# Mutating a nanobody against a hydrogenase maturation factor

The binder covers a patch of a hydrogenase maturation factor made of β-strands and neighbouring loops. Valines and leucines give this surface a hydrophobic character, with charged and small polar residues among them. The binder is a nanobody (VHH) that meets it mainly through three loops, CDR1, CDR2 and CDR3. All structures and binding outcomes here come from computation rather than experiment.

Target sequence: MEKMYSYKGFEVTVKLLDVRAVSSEFTYGPPVGYVAEARICTAEPRRPIGVPIRLVAEGNRVFGTIDDALAAGFGAAQHAIDDRAAP

Starting nanobody: EVQLVESGGGLVQPGRSLTLSCAASGFDVLFFPMGWYRQAPGKQRELVAAIFVENIYYADSVKGRFTISRDNAKNSIYLQMNSLRPEDTALYYCAARDEFEDDPEIYWGQGTQVTVSS

Predicted complex (target, then binder):
């Protein structure tokens, strides 16, 4: 699951990782939650900036919904972009 | 580069405790499914315990005796082994899988020996 956003001239891609229950098969089954990864690129030319930002919900928990994970990933990217642009 | 380095193995008497450590580099331990496998001579490698974010698994043979944990600040996972038995004797491996890659692979440490005997 990926979603692309624009913010202050940057392109932000938020990718979700399905978190699955662990078992004797290591991981399998339906997702129990999500982890977010945000990547920031310049628009033209398209170049990545910084390292990927990975995050979980409060208390080292998974995000319970896709929407919460996407919002958190995008919010983290916006914060990183704003820090880069600070005077 | 992903690296996993196990430590804490040794020779102990039955009923005693050991703590295994696995120090990881090249990734954050919070975001990868990680686990402890063990292999006794002539037997298949078996998953003993695993952790993925807040999800934890234990093999039936170790439930109530072993505890897996994670320390994000030290980028490490641990296996607290209590009430050790001779049948726990094995080479213990730390393992991790990068679920963010399209073709995920399992990464292995070199192993740490645990021997439980009188």
């Amino acid at each position: 699951m990926e979603k692309m956003y624009s913010y202050k001239g940057f392109e932000v891609t938020v990718k979700l990782l399905d978190v699955r229950a662990v078992s004797s098969e290591f991981t399998y089954g339906p997702p129990v939650g999500y982890v977010a990864e945000a990547r920031i690129c310049t628009a033209e030319p398209r170049r990545p900036i910084g390292v990927p930002i990975r995050l979980v919900a409060e208390g080292n928990r998974v995000f319970g919904t896709i929407d919460d994970a996407l919002a958190a990933g995008f919010g983290a990217a916006q914060h990183a972009i704003d820090d880069r642009a600070a005077p | 580069e992903v690296q996993l380095v196990e430590s804490g193995g040794g020779l102990v008497q039955p009923g005693r405790s050991l703590t295994l450590s696995c120090a990881a580099s090249g990734f954050d331990v919070l975001f990868f499914p990680m686990g402890w496998y063990r292999q006794a001579p002539g037997k298949q490698r078996e998953l003993v315990a695993a952790i993925f974010v807040e999800n934890i698994y234990y093999a039936d043979s170790v439930k109530g005796r072993f505890t897996i944990s994670r320390d994000n600040a030290k980028n490490s996972i641990y296996l607290q082994m209590n009430s050790l038995r001779p049948e726990d004797t094995a080479l213990y491996y730390c393992a991790a899988r990068d679920e963010f890659e399209d073709d995920p692979e399992i990464y292995w440490g070199q192993g740490t020996q645990v021997t439980v005997s009188s």

Residues are numbered sequentially along each chain, not by an antibody scheme. Each trial mutates the running best and is compared with it.

## Trial 1: F31D

F31D, in CDR1, decreases predicted affinity and is not kept. The phenylalanine lies against target V35, R54, L55 and V56, while the mutant cannot be placed reliably on the target. A short, charged aspartate is probably a poor substitute on this largely nonpolar patch, even with an arginine nearby.

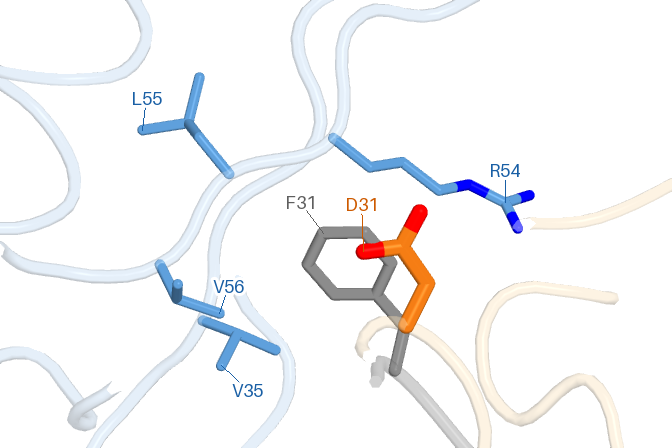
F31D is shown with the old side chain in gray, the new one in orange and target V35, R54, L55 and V56 in blue. The close-ups each come from a single predicted structure, whose polar contacts are dashed; the text goes by what most predictions agree on, which may be fewer bonds.

## Trial 2: F52M and Y57Q

With F52M and Y57Q in CDR2, predicted affinity decreases, so the starting design stands. Binder F52 contacts target V19, V22 and T27, and binder Y57 covers target V22, S23 and S24. The mutant's binding geometry is uncertain. Removing two aromatic rings may cost packing, but the mutations' separate effects are unknown.

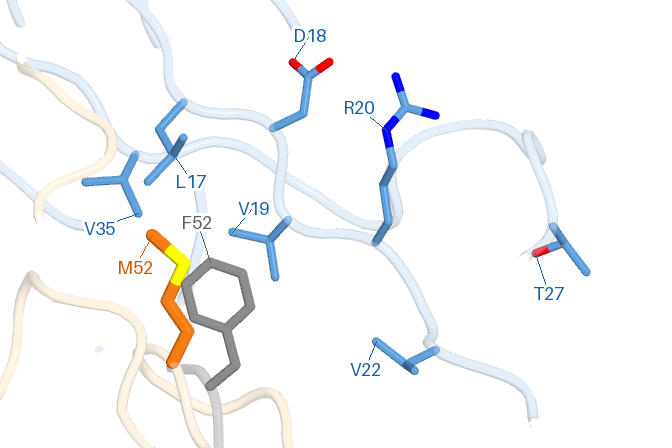
F52M is shown near target L17, V19, R20, V22 and T27.

## Trial 3: F52E and V53M

The CDR2 pair F52E and V53M sharply decreases predicted affinity and is discarded. Binder F52 and V53 share target V19, with V53 also reaching target R61 and V62. No dependable model of the mutant complex emerges. Placing a glutamate's charge among valines is a plausible penalty, although the methionine may contribute.

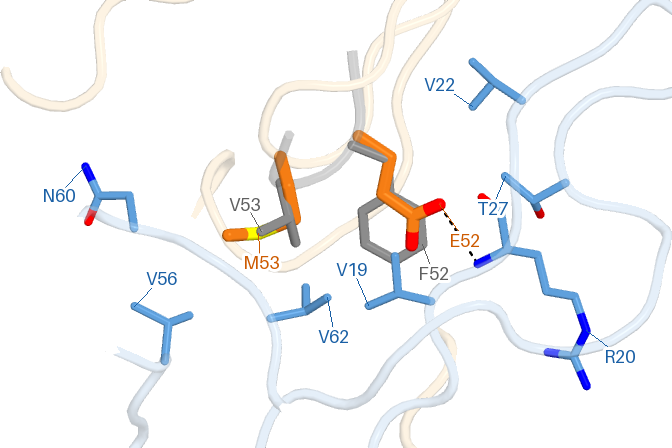
F52E and V53M appear with target V19, V22, T27, V56 and V62.

## Trial 4: R97L

R97L, in CDR3, leaves predicted affinity about the same, and arginine is retained. Leucine preserves the contact with target F26 but cannot form arginine's hydrogen bond to target T27. Elsewhere, binder F52 trades target T27 for L17, and binder V53 loses target V19. The hydrogen bond appears dispensable.

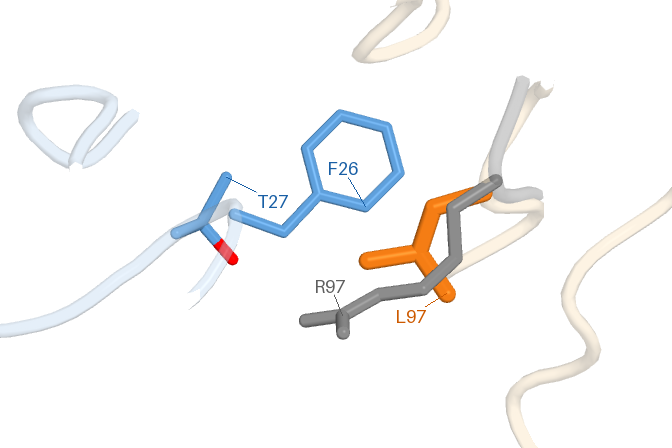
R97L is shown beside target F26 and T27.

## Trial 5: Y57F and E99L

Combining Y57F in CDR2 with E99L in CDR3 makes little difference to predicted affinity, and neither is carried forward. Binder F57 still covers target V22, S23 and S24, and L99 meets target L17 as the glutamate does. New packing appears elsewhere, while binder R97 loses its hydrogen bond. Neither the tyrosine hydroxyl nor the glutamate charge seems essential.

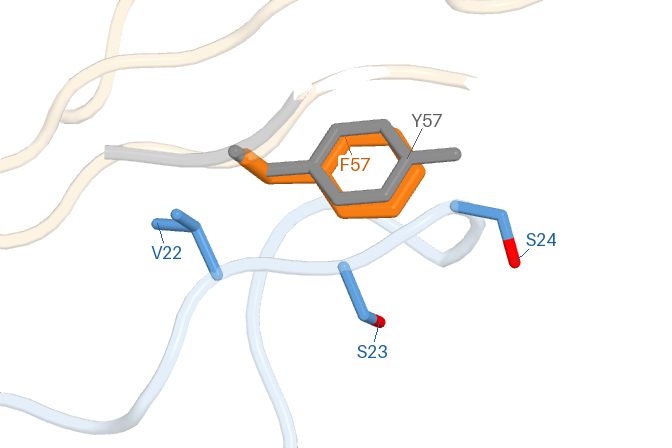
Y57F appears alongside target V22, S23 and S24.

## Trial 6: V53F

V53F, in CDR2, increases predicted affinity and joins the running best. Valine contacts target V19, R61 and V62, whereas phenylalanine gives up R61 and extends to target V35 and V56. The larger ring probably fills this cluster of valines more completely, shielding nonpolar surface from water. Nearby contacts also shift, with binder L30 reaching target N60 and binder N55 reaching target A21.

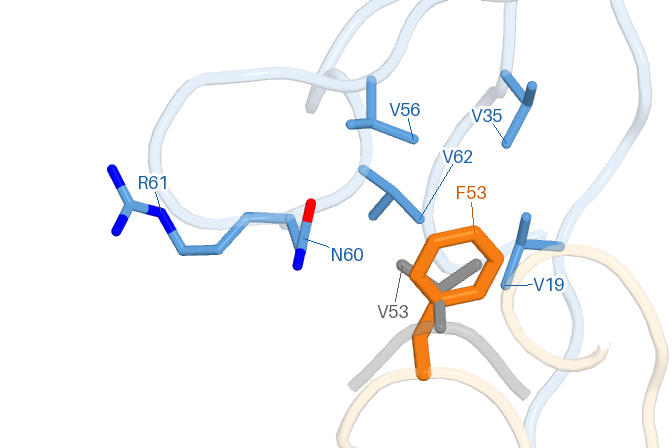
V53F is shown among target V19, V35, V56, R61 and V62.

## Trial 7: F100L

With F100L in CDR3, predicted affinity decreases, so phenylalanine stays. Binder F100 rests against target L17 and R54 and makes a backbone hydrogen bond to target K15. Leucine keeps only the L17 contact, and binder R97 loses its bond to target T27. A broad, flat ring may suit the strand surface better than a smaller, branched side chain.

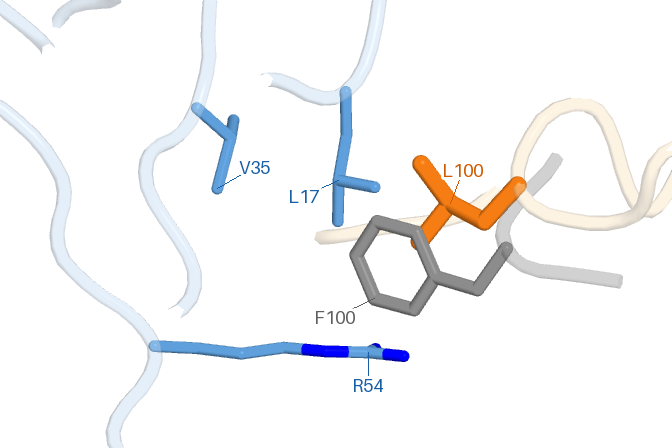
F100L is drawn with target L17, V35 and R54.

## Trial 8: P33G

P33G, in CDR1, leaves predicted affinity essentially unchanged and is not adopted. Proline touches target F26 and T27, while glycine makes no consistent contact. Among other shifts, binder F52 takes over target V22 from binder A50, and binder F100 exchanges target R54 for V19. Either the proline contributes little or these adjustments offset its loss.

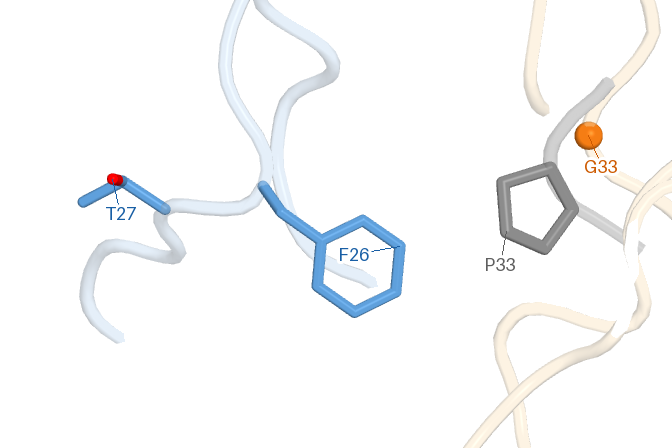
P33G appears next to target F26 and T27.

## Trial 9: F52W

F52W, in CDR2, increases predicted affinity and is carried forward with V53F. Before this mutation, binder F52 contacts only target V19. Tryptophan keeps that contact and adds target R20 and T27. Its larger ring system plausibly bridges strand and loop, and an aromatic preference would also fit the decreases for the pairs containing F52M and F52E.

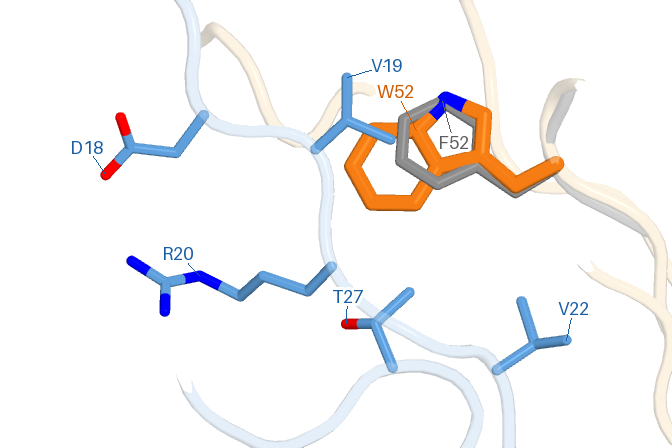
F52W is shown with target D18, V19, R20, V22 and T27.

## Trial 10: N55V and F100L

Together, N55V in CDR2 and F100L in CDR3 greatly decrease predicted affinity, and the pair is dropped. Valine adds target V22 to asparagine's contact with target A21. Binder F100, now modelled against target L17 and V35, gives way to a leucine touching target L17 and R54. Binder W52 swaps target R20 for L17, and framework L47 loses target F26. F100L is a suspect because it is unfavorable alone, but the contacts do not explain the size of the decrease.

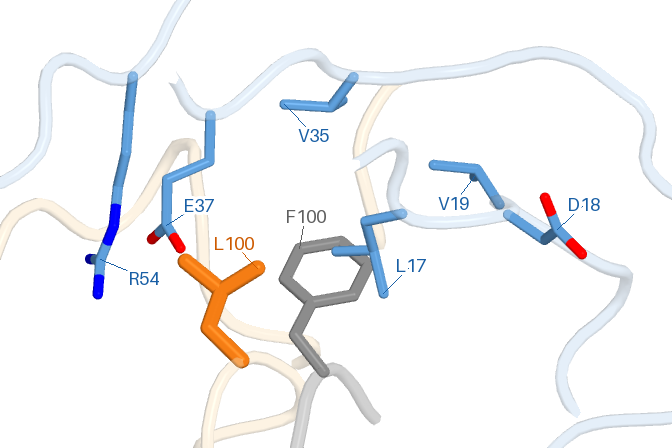
F100L appears near target L17, V19, V35, E37 and R54.

## Trial 11: R97Q and F100L

When R97Q accompanies F100L in CDR3, predicted affinity decreases, and the running best stands. Glutamine reproduces arginine's packing with target F26 and its hydrogen bond to T27, while leucine again exchanges target V35 for R54. Given trial 7, the missing ring is the likelier cause.

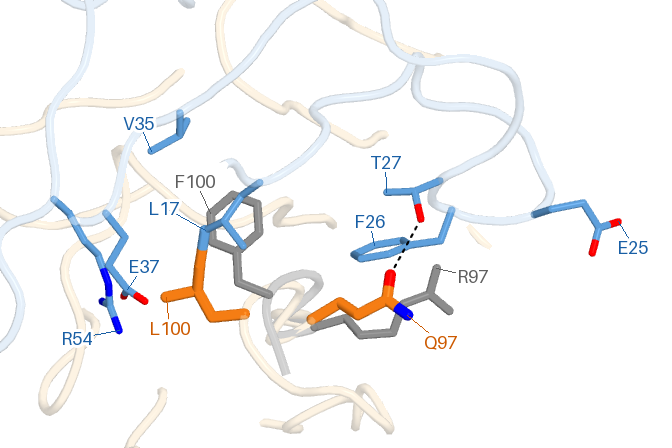
F100L and R97Q are drawn with target L17, F26, T27, V35 and R54.

## Trial 12: P33L and N55V

Together, P33L in CDR1 and N55V in CDR2 increase predicted affinity, and both enter the running best. Leucine gives up proline's contacts with target F26 and T27 and only grazes target V22. Valine spans target R20, A21 and V22, where asparagine meets A21 alone.

Elsewhere, binder D98 gains a salt bridge with target R54, binder E54 a hydrogen bond to the backbone of target V62, and binder W52 a contact with target L17. Binder L47 and A50 lose target F26. Better nonpolar packing and a small repositioning could both contribute, but neither mutation can take sole credit, especially as N55V also occurs in trial 10.

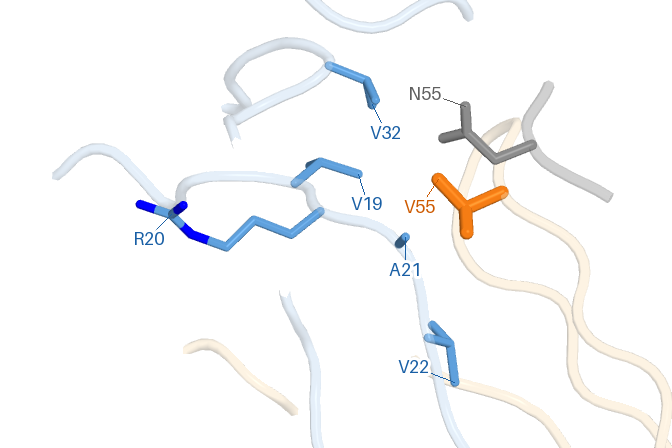
N55V is shown beside target V19, R20, A21, V22 and V32.

## Trial 13: V55S

V55S, in CDR2, causes a large decrease in predicted affinity, so valine remains. Serine keeps target A21 and V22 and forms a hydrogen bond to the V22 backbone, but loses target R20. Binder E54 also loses its bond to target V62. In this background, a new polar interaction apparently cannot replace valine's nonpolar bulk, perhaps because the hydroxyl must give up bonds to water to make it.

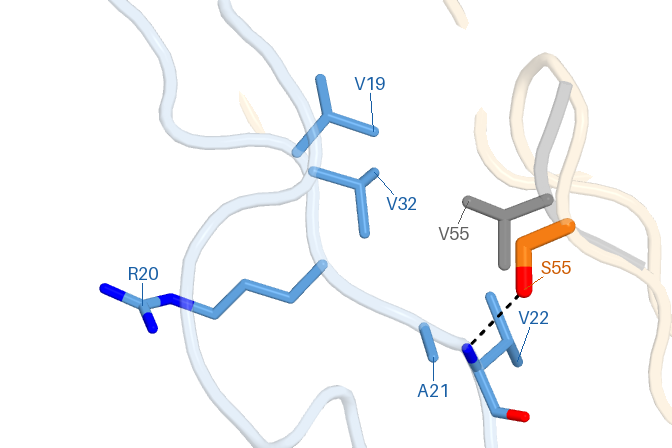
V55S is shown beside target V19, R20, A21, V22 and V32.

## Trial 14: L30M and D102Q

With L30M in CDR1 and D102Q in CDR3, predicted affinity holds roughly steady, and neither is kept. Methionine meets target V56 and N60 just as leucine does, although binder F31 loses target V56. Glutamine forfeits aspartate's salt bridge with target K15 and finds no lasting partner. That bridge may be worth little, unless the methionine masks its loss.

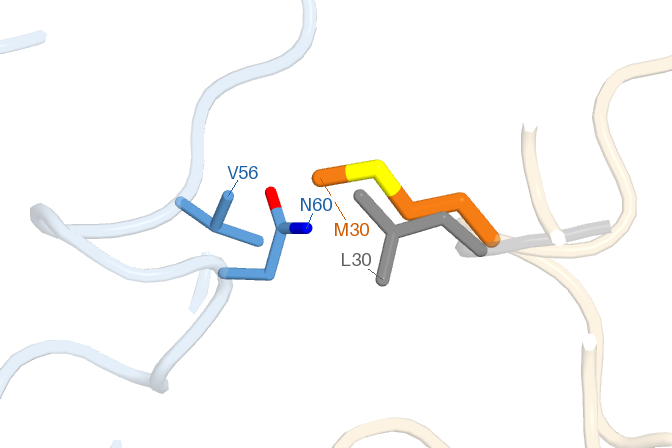
L30M appears with target V56 and N60.

## Trial 15: Y57M

Y57M, in CDR2, has little effect on predicted affinity, and tyrosine stays. Of tyrosine's contacts with target V22, S23 and S24, methionine retains only V22, which binder V55 no longer touches. This suggests that covering the valine matters more at position 57 than reaching the serines.

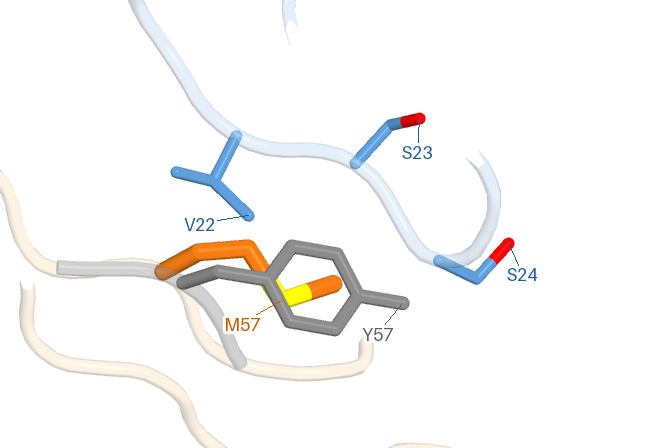
Y57M is drawn with target V22, S23 and S24.

## Trial 16: Y57T

Y57T, in CDR2, decreases predicted affinity and is not retained. Threonine touches target V22 and forms a hydrogen bond to its backbone, but loses target S23 and S24. Binder V55 shifts from target V22 to V32. Since methionine loses the same serine contacts without penalty, the likelier cause is that a short, polar side chain covers target V22 less effectively.

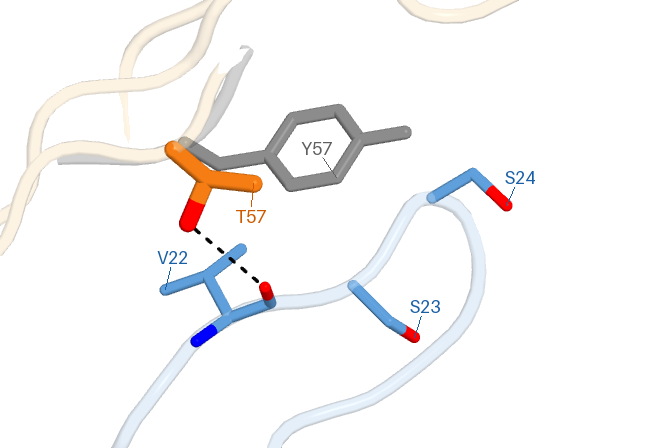
Y57T is drawn with target V22, S23 and S24.

## The design with P33L, F52W, V53F and N55V

The best design overall comes from trial 12. It carries P33L, F52W, V53F and N55V, and its predicted affinity is far higher than the starting design's, with a confidently modelled interface.

Final nanobody: EVQLVESGGGLVQPGRSLTLSCAASGFDVLFFLMGWYRQAPGKQRELVAAIWFEVIYYADSVKGRFTISRDNAKNSIYLQMNSLRPEDTALYYCAARDEFEDDPEIYWGQGTQVTVSS

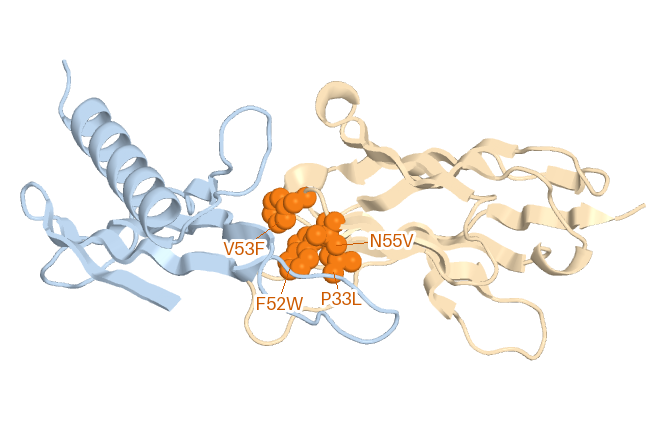
The whole final complex shows the target in pale blue and the binder in pale orange, with side chains that differ from the start as orange spheres.

## What this target wants from a binder

The predictions favor a hydrophobic CDR2 fitted to the target's valine-rich surface. That means tryptophan at binder position 52 across target L17, V19, R20 and T27, and phenylalanine at 53 among target V19, V35, V56 and V62. With L33 present, they favor valine over serine at binder position 55, against target R20, A21 and V22. Binder position 57 suits a sizeable, largely nonpolar side chain such as tyrosine, phenylalanine or methionine. Outside CDR2, the predictions favor keeping binder F31 against target V35, R54 and V56, and binder F100 on the strands around target L17.

Binder positions 30, 33, 97, 99 and 102 appear more tolerant, although several are tested only in pairs. The changes to avoid are aspartate at 31, leucine at 100 and small polar residues at 55 or 57, and probably nonaromatic residues at 52. Where the two compete on this surface, predicted affinity benefits more from nonpolar coverage than from an added hydrogen bond.